# Designing a minibinder for a Bacillota peptidase S8/S53 domain-containing protein

The binder covers a hydrophobic patch on this target and the exposed edge of a neighboring β-strand, both bordered by charged and polar residues. The target is a peptidase S8/S53 domain-containing protein from Bacillota, and the binder is a 77-residue miniprotein.

Target sequence: MKNKVKAVLMDTGVDKNHEYLKDNIIGGMSFSCDDEYITADDNYEDKNGHGTSCASVIKREFKDVEIFAVKVLDEKGRTNIQILEEALKYFLDKNFRLINLSLSVIENEEVEDLYGICGKLKEKGKIIVCSLANGFEKSYPASFDNVIGVKGFILEDENSFWYSKDKDIQCIMDNNPYMNCKPDNSYSLFRKYNSAFCIQERE

Starting binder: MKTFEIPSEDVEEAVEAAIDYLLGEVEDLSPDDAFIRVFFGARLQRLAEENDPDSDDVVTITIGTEDGEYGLRIKRE

Modelled complex:
Amino acid sequence: MKNKVKAVLMDTGVDKNHEYLKDNIIGGMSFSCDDEYITADDNYEDKNGHGTSCASVIKREFKDVEIFAVKVLDEKGRTNIQILEEALKYFLDKNFRLINLSLSVIENEEVEDLYGICGKLKEKGKIIVCSLANGFEKSYPASFDNVIGVKGFILEDENSFWYSKDKDIQCIMDNNPYMNCKPDNSYSLFRKYNSAFCIQERE
Amino acid sequence: MKTFEIPSEDVEEAVEAAIDYLLGEVEDLSPDDAFIRVFFGARLQRLAEENDPDSDDVVTITIGTEDGEYGLRIKRE
Repeated sequence: MKNKVKAVLMDTGVDKNHEYLKDNIIGGMSFSCDDEYITADDNYEDKNGHGTSCASVIKREFKDVEIFAVKVLDEKGRTNIQILEEALKYFLDKNFRLINLSLSVIENEEVEDLYGICGKLKEKGKIIVCSLANGFEKSYPASFDNVIGVKGFILEDENSFWYSKDKDIQCIMDNNPYMNCKPDNSYSLFRKYNSAFCIQERE
Repeated sequence: MKTFEIPSEDVEEAVEAAIDYLLGEVEDLSPDDAFIRVFFGARLQRLAEENDPDSDDVVTITIGTEDGEYGLRIKRE
């Protein structure tokens, strides 16, 4: 009961003032690329809406979740692998066990560094949950064997799911539309998204 | 996979027993397996919280029983 789930949400940011979410957002930061440099600052404003929607999905699963928002996607939902690598490396020595990425990179010829970083996180007992890119058989890091990959299907019941550790994408979850939070204290029907997992702190 | 048909009046007791079973030895599991069992327990707890024990409905729960494979399917009738 006193062990709250703490999760890093790597996405477009979050509306920290949304009435549904404000008590669950414990902080945030951003990573962005300026020319060849990856820089970090403390602005995690969600100008897209995807991150705010994903935060509401996580809260629906765990009402008392504590979310640290990490903006790695720009306002159009785009990123690059170097931003992801730097953001993930930052959390190697941080006290967060769950890292959720409702994002994927589809075409990447040099994923070895990303794979290695995910491996180091797993060695430290961290759990990475990552959605598969819609319409693709593989995307990264979701398709790595050291990450819990998630893909969505239209299932009969929203609480249904399947998990098998022997699959390339281990988890199948419901992808039916439902009402989700949007920036500026609004809501809209969210369609065709992959759900993220949260982890409970176990100390 | 096993399927259980549970009257609405018994759902809370059945869920409590299932959660105790799922979480009984998570410390011997890999972090990923432990997380999935915790997530499974959270889904079962939500079922119990949303359940009306005075309903005449029967809840059908299908649970995976093999190590490393888990499934939850819920149907109300």

Every structure and binding outcome here is computed from a model rather than measured.

At the start, the binder's second helix lays F35 against target L98, I127 and F197, and F39 and F40 against target F161. Farther along, R43 and R46 form salt bridges with target E61. The binder's third strand pairs with the target's strand through backbone hydrogen bonds from Y70 to target Y163 and from L72 to target F161.

Each step mutates the current lead, initially the starting binder, and is compared with it. Residues belong to the binder unless marked as the target's.

## The second helix and the paired strand

Does combining D32E, V38R, E69Q and R73Q reduce predicted affinity? No, predicted affinity increases. The longer E32 gives up a salt bridge with target K122 but reaches target Y163 and hydrogen-bonds to it, while staying against target I148. R38 finds no lasting partner, and Q69 and Q73 retain the contacts with target S164 and W162. The new hydrogen bond may help, though no mutation is tested alone. All four carry forward.

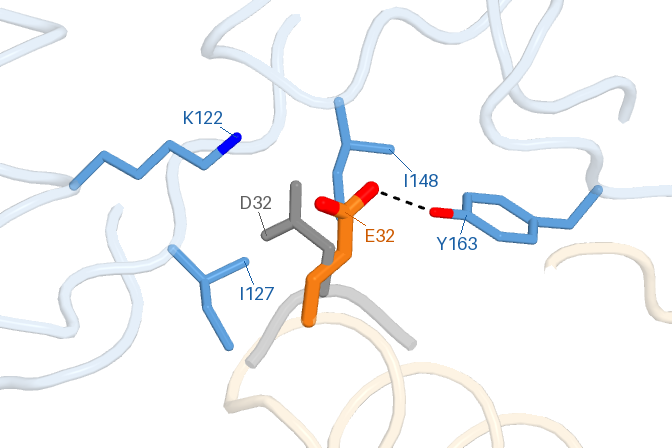
D32E, with the old side chain in gray, the new one in orange, and target K122, I127, I148 and Y163 in blue. Each close-up shows one of several predicted models, with close polar atoms joined by dashes; some don't hold up in repeat predictions, and the text doesn't count them.

Is a variant with M1Q, E32L, L72D and R76F likely to gain or lose affinity? It is predicted to lose a great deal, and the current lead stays. The variant cannot be placed reliably on the target, so only the old contacts offer clues. M1 lies against target W162, E32 bonds to target Y163, and L72 rests on target F161. A charged aspartate beside that aromatic ring is a plausible cause, among others.

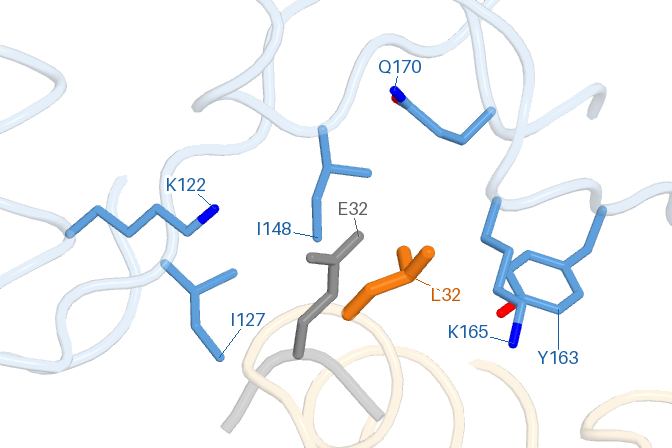
E32L near target K122, I148 and Y163.

Any binding penalty from D33H, F39H, F40V and Q69R? Yes, a large one is predicted, and the set is dropped. No dependable bound structure emerges. In the current lead, D33 pairs with target K165, both phenylalanines touch target F161, and F39 also reaches target M173 and F197. A polar histidine and a small valine probably cover this greasy surface poorly, although their share of the loss is unknown.

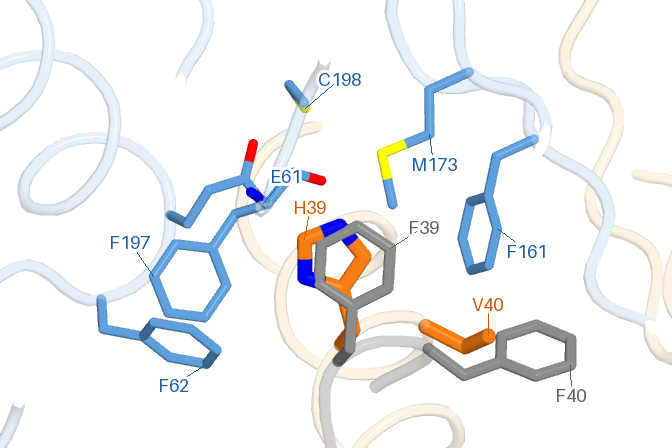
F39H and F40V with target F161, M173 and F197.

Would A42Y with Y70M hurt the binder's grip? Yes, the pair is expected to weaken binding and is not kept. Where A42 only grazes the surface, Y42 leans on target F62 and I199. M70 preserves both the backbone bond and the packing with target Y163, while K75 loses touch with target E156. These contacts do not readily explain the decline.

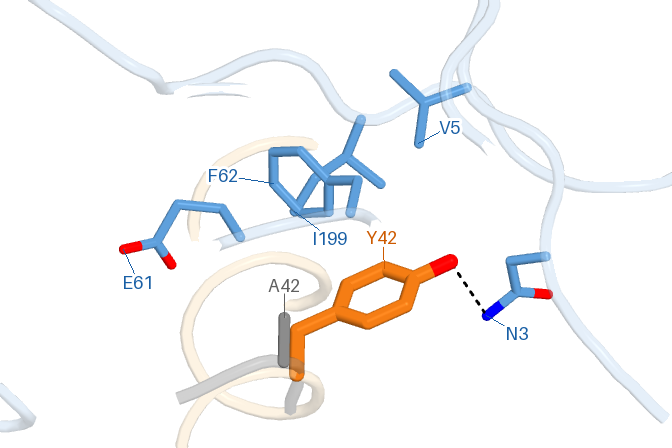
A42Y beside target E61, F62 and I199.

Does the set E32D, F35M, I36A and R46I lower affinity? Yes, computed affinity falls sharply, leaving the current lead in place. The variant's position on the target is uncertain. The mutations remove the F35 ring from the hydrophobic patch, trim I36 where it meets target Y163, and take away the charge that R46 offers target E61. Thinner hydrophobic packing is a reasonable suspect, but the effects cannot be separated.

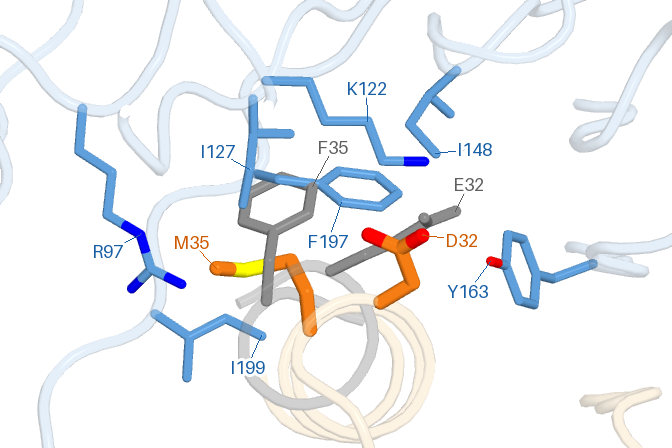
F35M and E32D among target K122, I127, I148 and F197.

## The hydrophobic patch and its charged rim

Should L23E with F40M gain or lose affinity? The prediction is a gain, and this variant becomes the current lead. L23, on the first helix, has no regular partner, whereas E23 forms a salt bridge with target K2. The flexible M40 keeps the contact with target F161. Elsewhere, F35 reaches target F62 and R38 bonds to the backbone of target N3, though D33 loses its bridge to target K165. Charge pairing, adjusted packing or both could account for the gain.

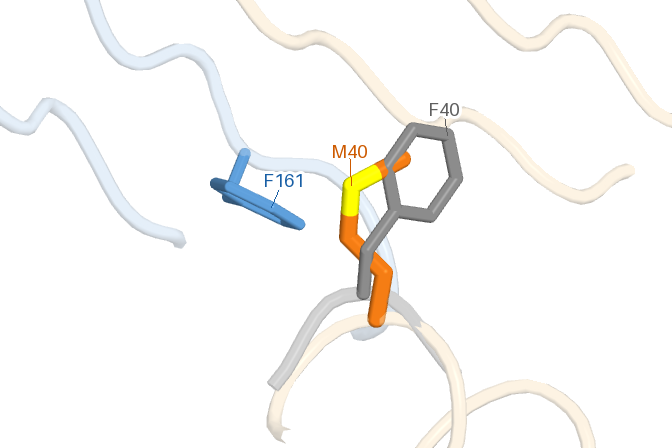
F40M next to target F161.

Is there a binding penalty from R38K and R46I? Yes, the model predicts one, so neither is retained. K38 settles against target V5 and F62, without the arginine's hydrogen bond to target N3. I46 still touches target E61 but cannot form the salt bridge, or the hydrogen bonds to target R60 and N159. These lost polar contacts might matter, but a paired change cannot show that either arginine is needed.

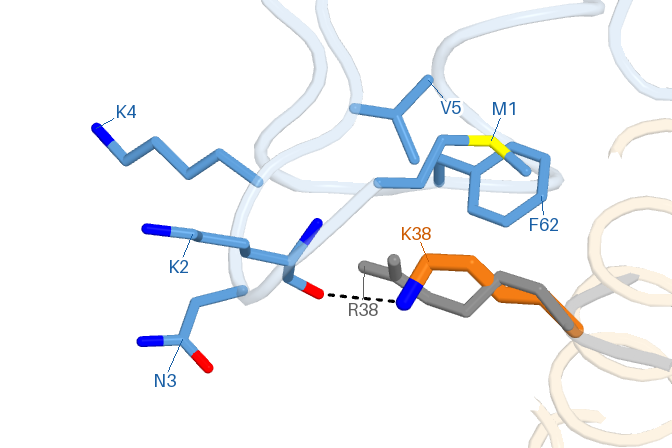
R38K with target K2, N3, V5 and F62.

Would D67P loosen the binder's hold? No, it is predicted to improve it, and the proline joins the current lead. This loop residue, just ahead of the third strand, surrenders a salt bridge with target K165 and makes no persistent contact in its place. Nearby, Q69 gains a hydrogen bond to target D166. Because proline restricts the backbone, it may hold the loop in a shape suited to strand pairing.

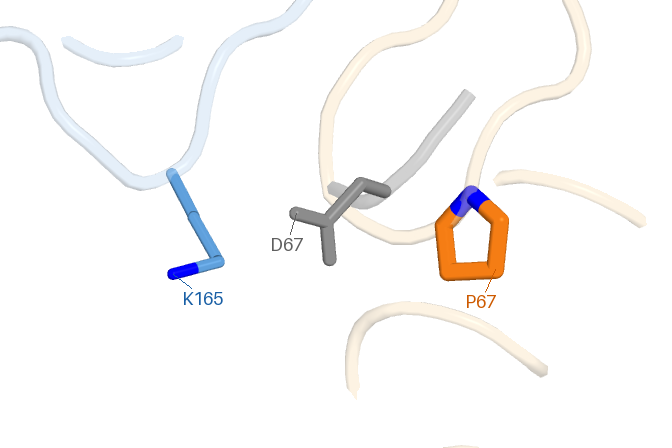
D67P near target K165.

Do F39R, A42S, G68L and G71M together reduce affinity? Yes, modelled affinity drops steeply, and all are discarded. R39 gains a salt bridge with target E61 but abandons the phenylalanine's contacts with target F62 and F161. S42 bonds to the backbone of target E61, while L68 and M71 touch target K165 and W162. Putting a charge into the hydrophobic patch may outweigh those additions, and replacing the glycines could also strain the backbone.

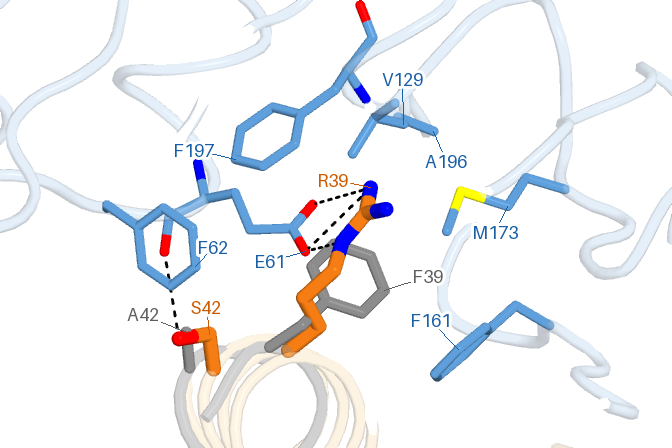
F39R and A42S with target E61, F62, F161 and M173.

Is R46Y likely to raise or lower affinity? Probably neither: predicted affinity holds, and the current lead keeps R46. The tyrosine merely brushes target K63, losing the salt bridge with target E61 and the hydrogen bonds to target R60 and N159. Those contacts therefore appear dispensable, perhaps because repulsion from target R60 offsets their benefit. Their loss alone is thus a poor explanation for the earlier R46I results.

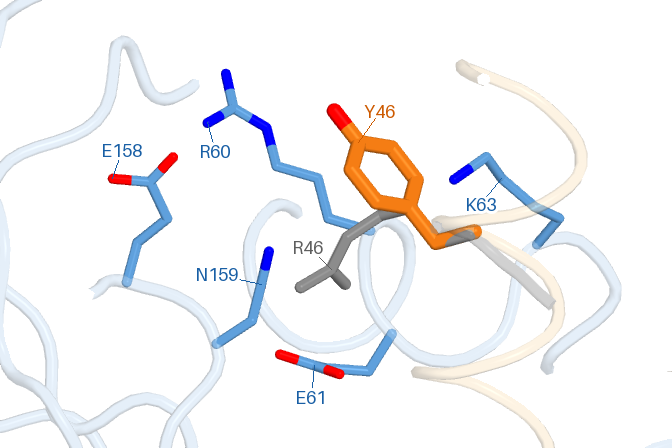
R46Y beside target R60, E61, K63 and N159.

Any cost to binding from M40L, R43Q, T65N and L72E? Yes, the predicted cost is heavy, and the current lead stands. The model finds no trustworthy arrangement for the complex. Glutamine lacks the charge with which R43 bridges to target E61 and D174, and L72E again puts an acid where leucine meets target F161. Either could be damaging. M40L is chemically milder, and T65 has no stable target contact.

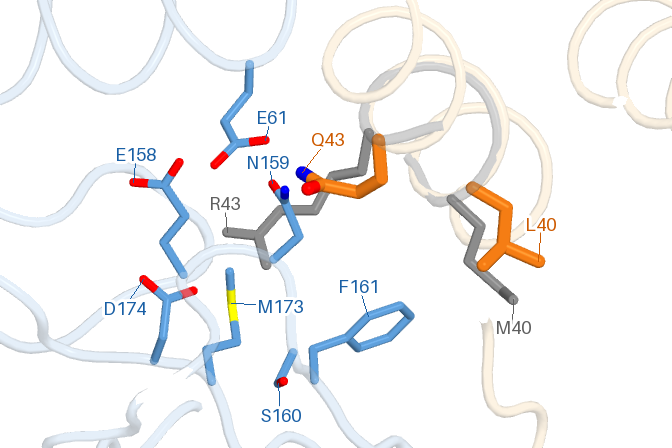
R43Q and M40L, laid onto the earlier design's pose, with target E61, N159, F161 and D174.

Would I19V, F35Y, R46E and E50Q weaken the grip? Yes, weaker binding is predicted, and none carries forward. Y35 keeps the phenylalanine's neighbors but brings a hydroxyl into nonpolar surroundings, which may be unfavorable. E46 pairs with target K63 in place of the arginine's partners, and both R43 and I74 lose packing against target N159. V19 and Q50 make no consistent contact. No single cause is established.

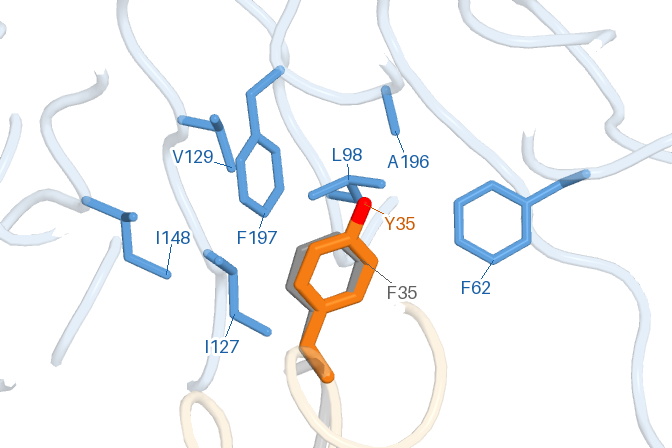
F35Y among target F62, L98, I127 and F197.

Does R38V diminish affinity? No, computed affinity seems steady, so the current lead is unchanged. Restoring the original valine exchanges the hydrogen bond to target N3 for contact with target M1. It also removes a positive charge from beside target K2, so the gains and losses may roughly cancel.

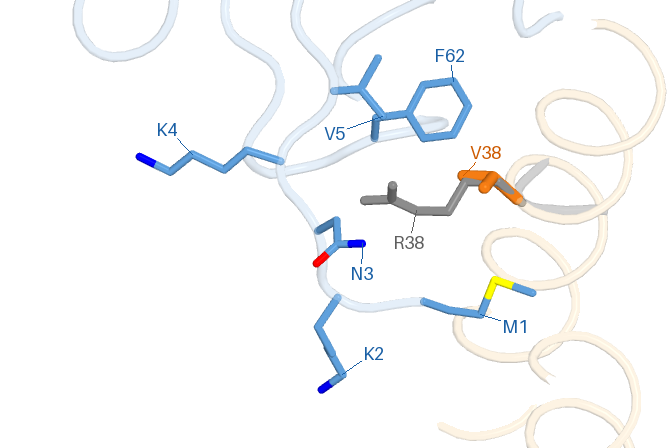
R38V near target M1, K2 and N3.

## The helix face and the strand edge

Is affinity likely to rise or fall with F35H, R43N, G71P and L72I? It is predicted to fall a long way, and the variant is set aside. Without a credible bound structure, the reasons remain inferences. H35 is more polar than the ring it replaces, and N43 cannot supply salt bridges to target E61 and D174. Proline at 71 could distort the strand just where it pairs with the target.

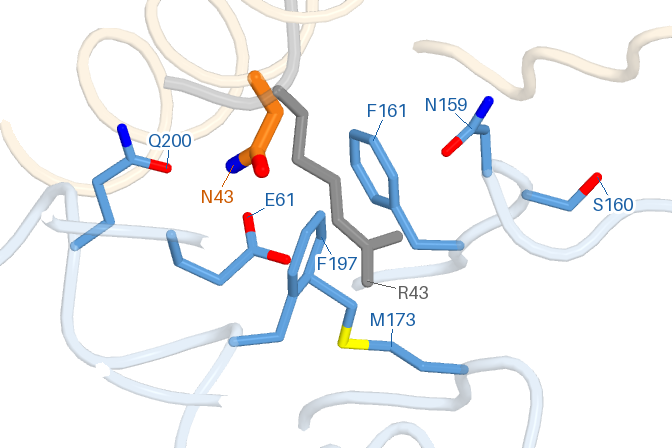
R43N with target E61, N159, S160 and F161.

Do F39M and G68D carry a binding penalty? Yes, a penalty is predicted, and both are left behind. M39 touches the same target residues as F39, and D68 keeps the backbone bond to target K165. However, R43 loses its salt bridge with target D174, R46 its bridge with target E61, and Q69 its hydrogen bond to target S164. Either mutation might subtly shift how the binder sits.

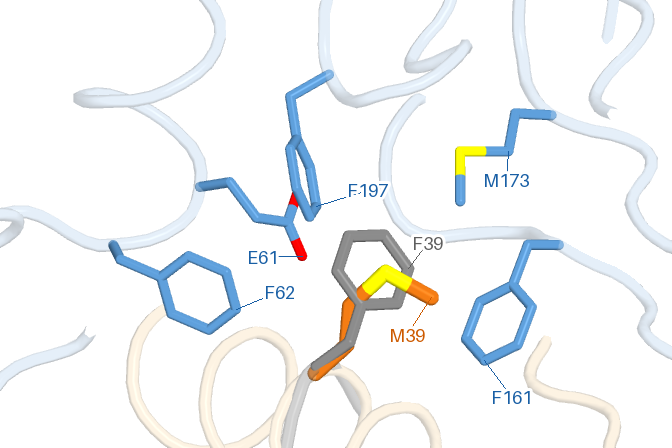
F39M beside target E61, F62, F161 and M173.

Would P31E, F39M, Q69G and K75M hurt the binder's hold? Yes, they are expected to weaken it, and the current lead remains. E31 trades packing against target I127 for a salt bridge with target R97. M39 loses target F62, G69 cannot make the side-chain bonds to target S164 and D166, and M75 leaves target D157. Both F39M variants lose the same R43 and R46 salt bridges, suggesting that the ring helps seat the helix, though F39M is never tested alone.

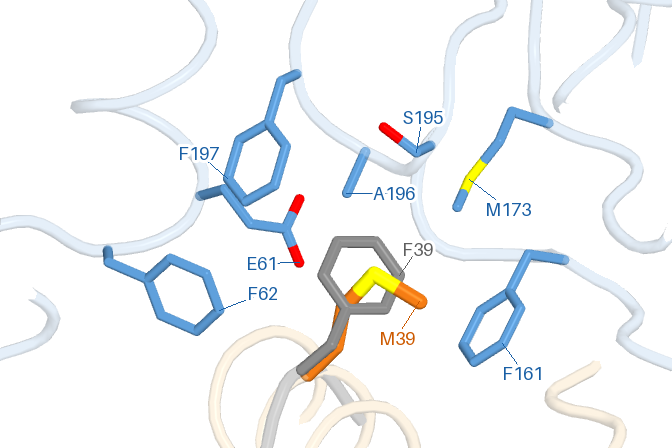
F39M with target F62, F161, M173 and F197.

## The whole interface

The best design overall is the lead produced by the D67P step. It carries L23E, D32E, V38R, F40M, D67P, E69Q and R73Q, and is predicted to bind far better than the start, with a confidently modelled interface.

Final binder: MKTFEIPSEDVEEAVEAAIDYLEGEVEDLSPEDAFIRRFMGARLQRLAEENDPDSDDVVTITIGTEPGQYGLQIKRE

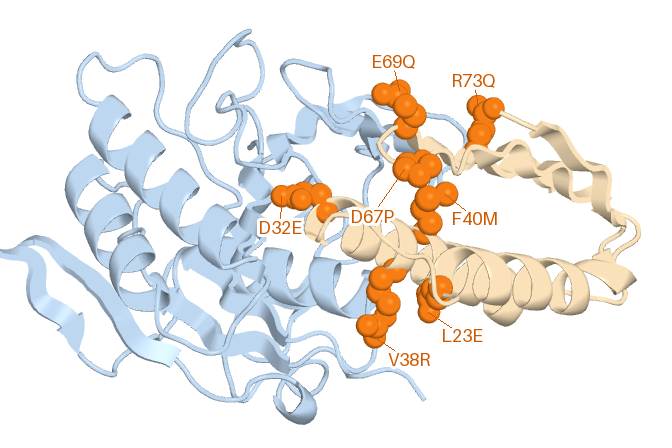
The final complex, with the target in pale blue, the binder in pale orange, and side chains that differ from the start as orange spheres.

The predictions favor a hydrophobic helix face beside a paired strand. F35 covers target F62, L98, I127 and F197, while F39 covers target F62, F161 and M173. Nonpolar I36, M40 and L72 gather around target F161, and the backbones of G68, Y70 and L72 bond along the target's strand edge and adjoining loop.

Around this core, the favored design has R43 bridging to target E61 and D174, an acid at 23 facing target K2, and Q69 bonding to target S164 and D166. E32 lies against target I148 and, in the final model, pairs with target K122, so its bond to target Y163 is not a constant feature. Proline at 67 is the only predicted gain traced to a single mutation. Positions 38 and 46 have some freedom, accepting valine and tyrosine respectively.

The predictions argue against replacing the phenylalanines at 35 and 39, removing the charge at 43, or putting an acid at 72, although each warning rests on variants with several mutations. They favor preserving hydrophobic coverage and strand pairing over adding salt bridges at their expense.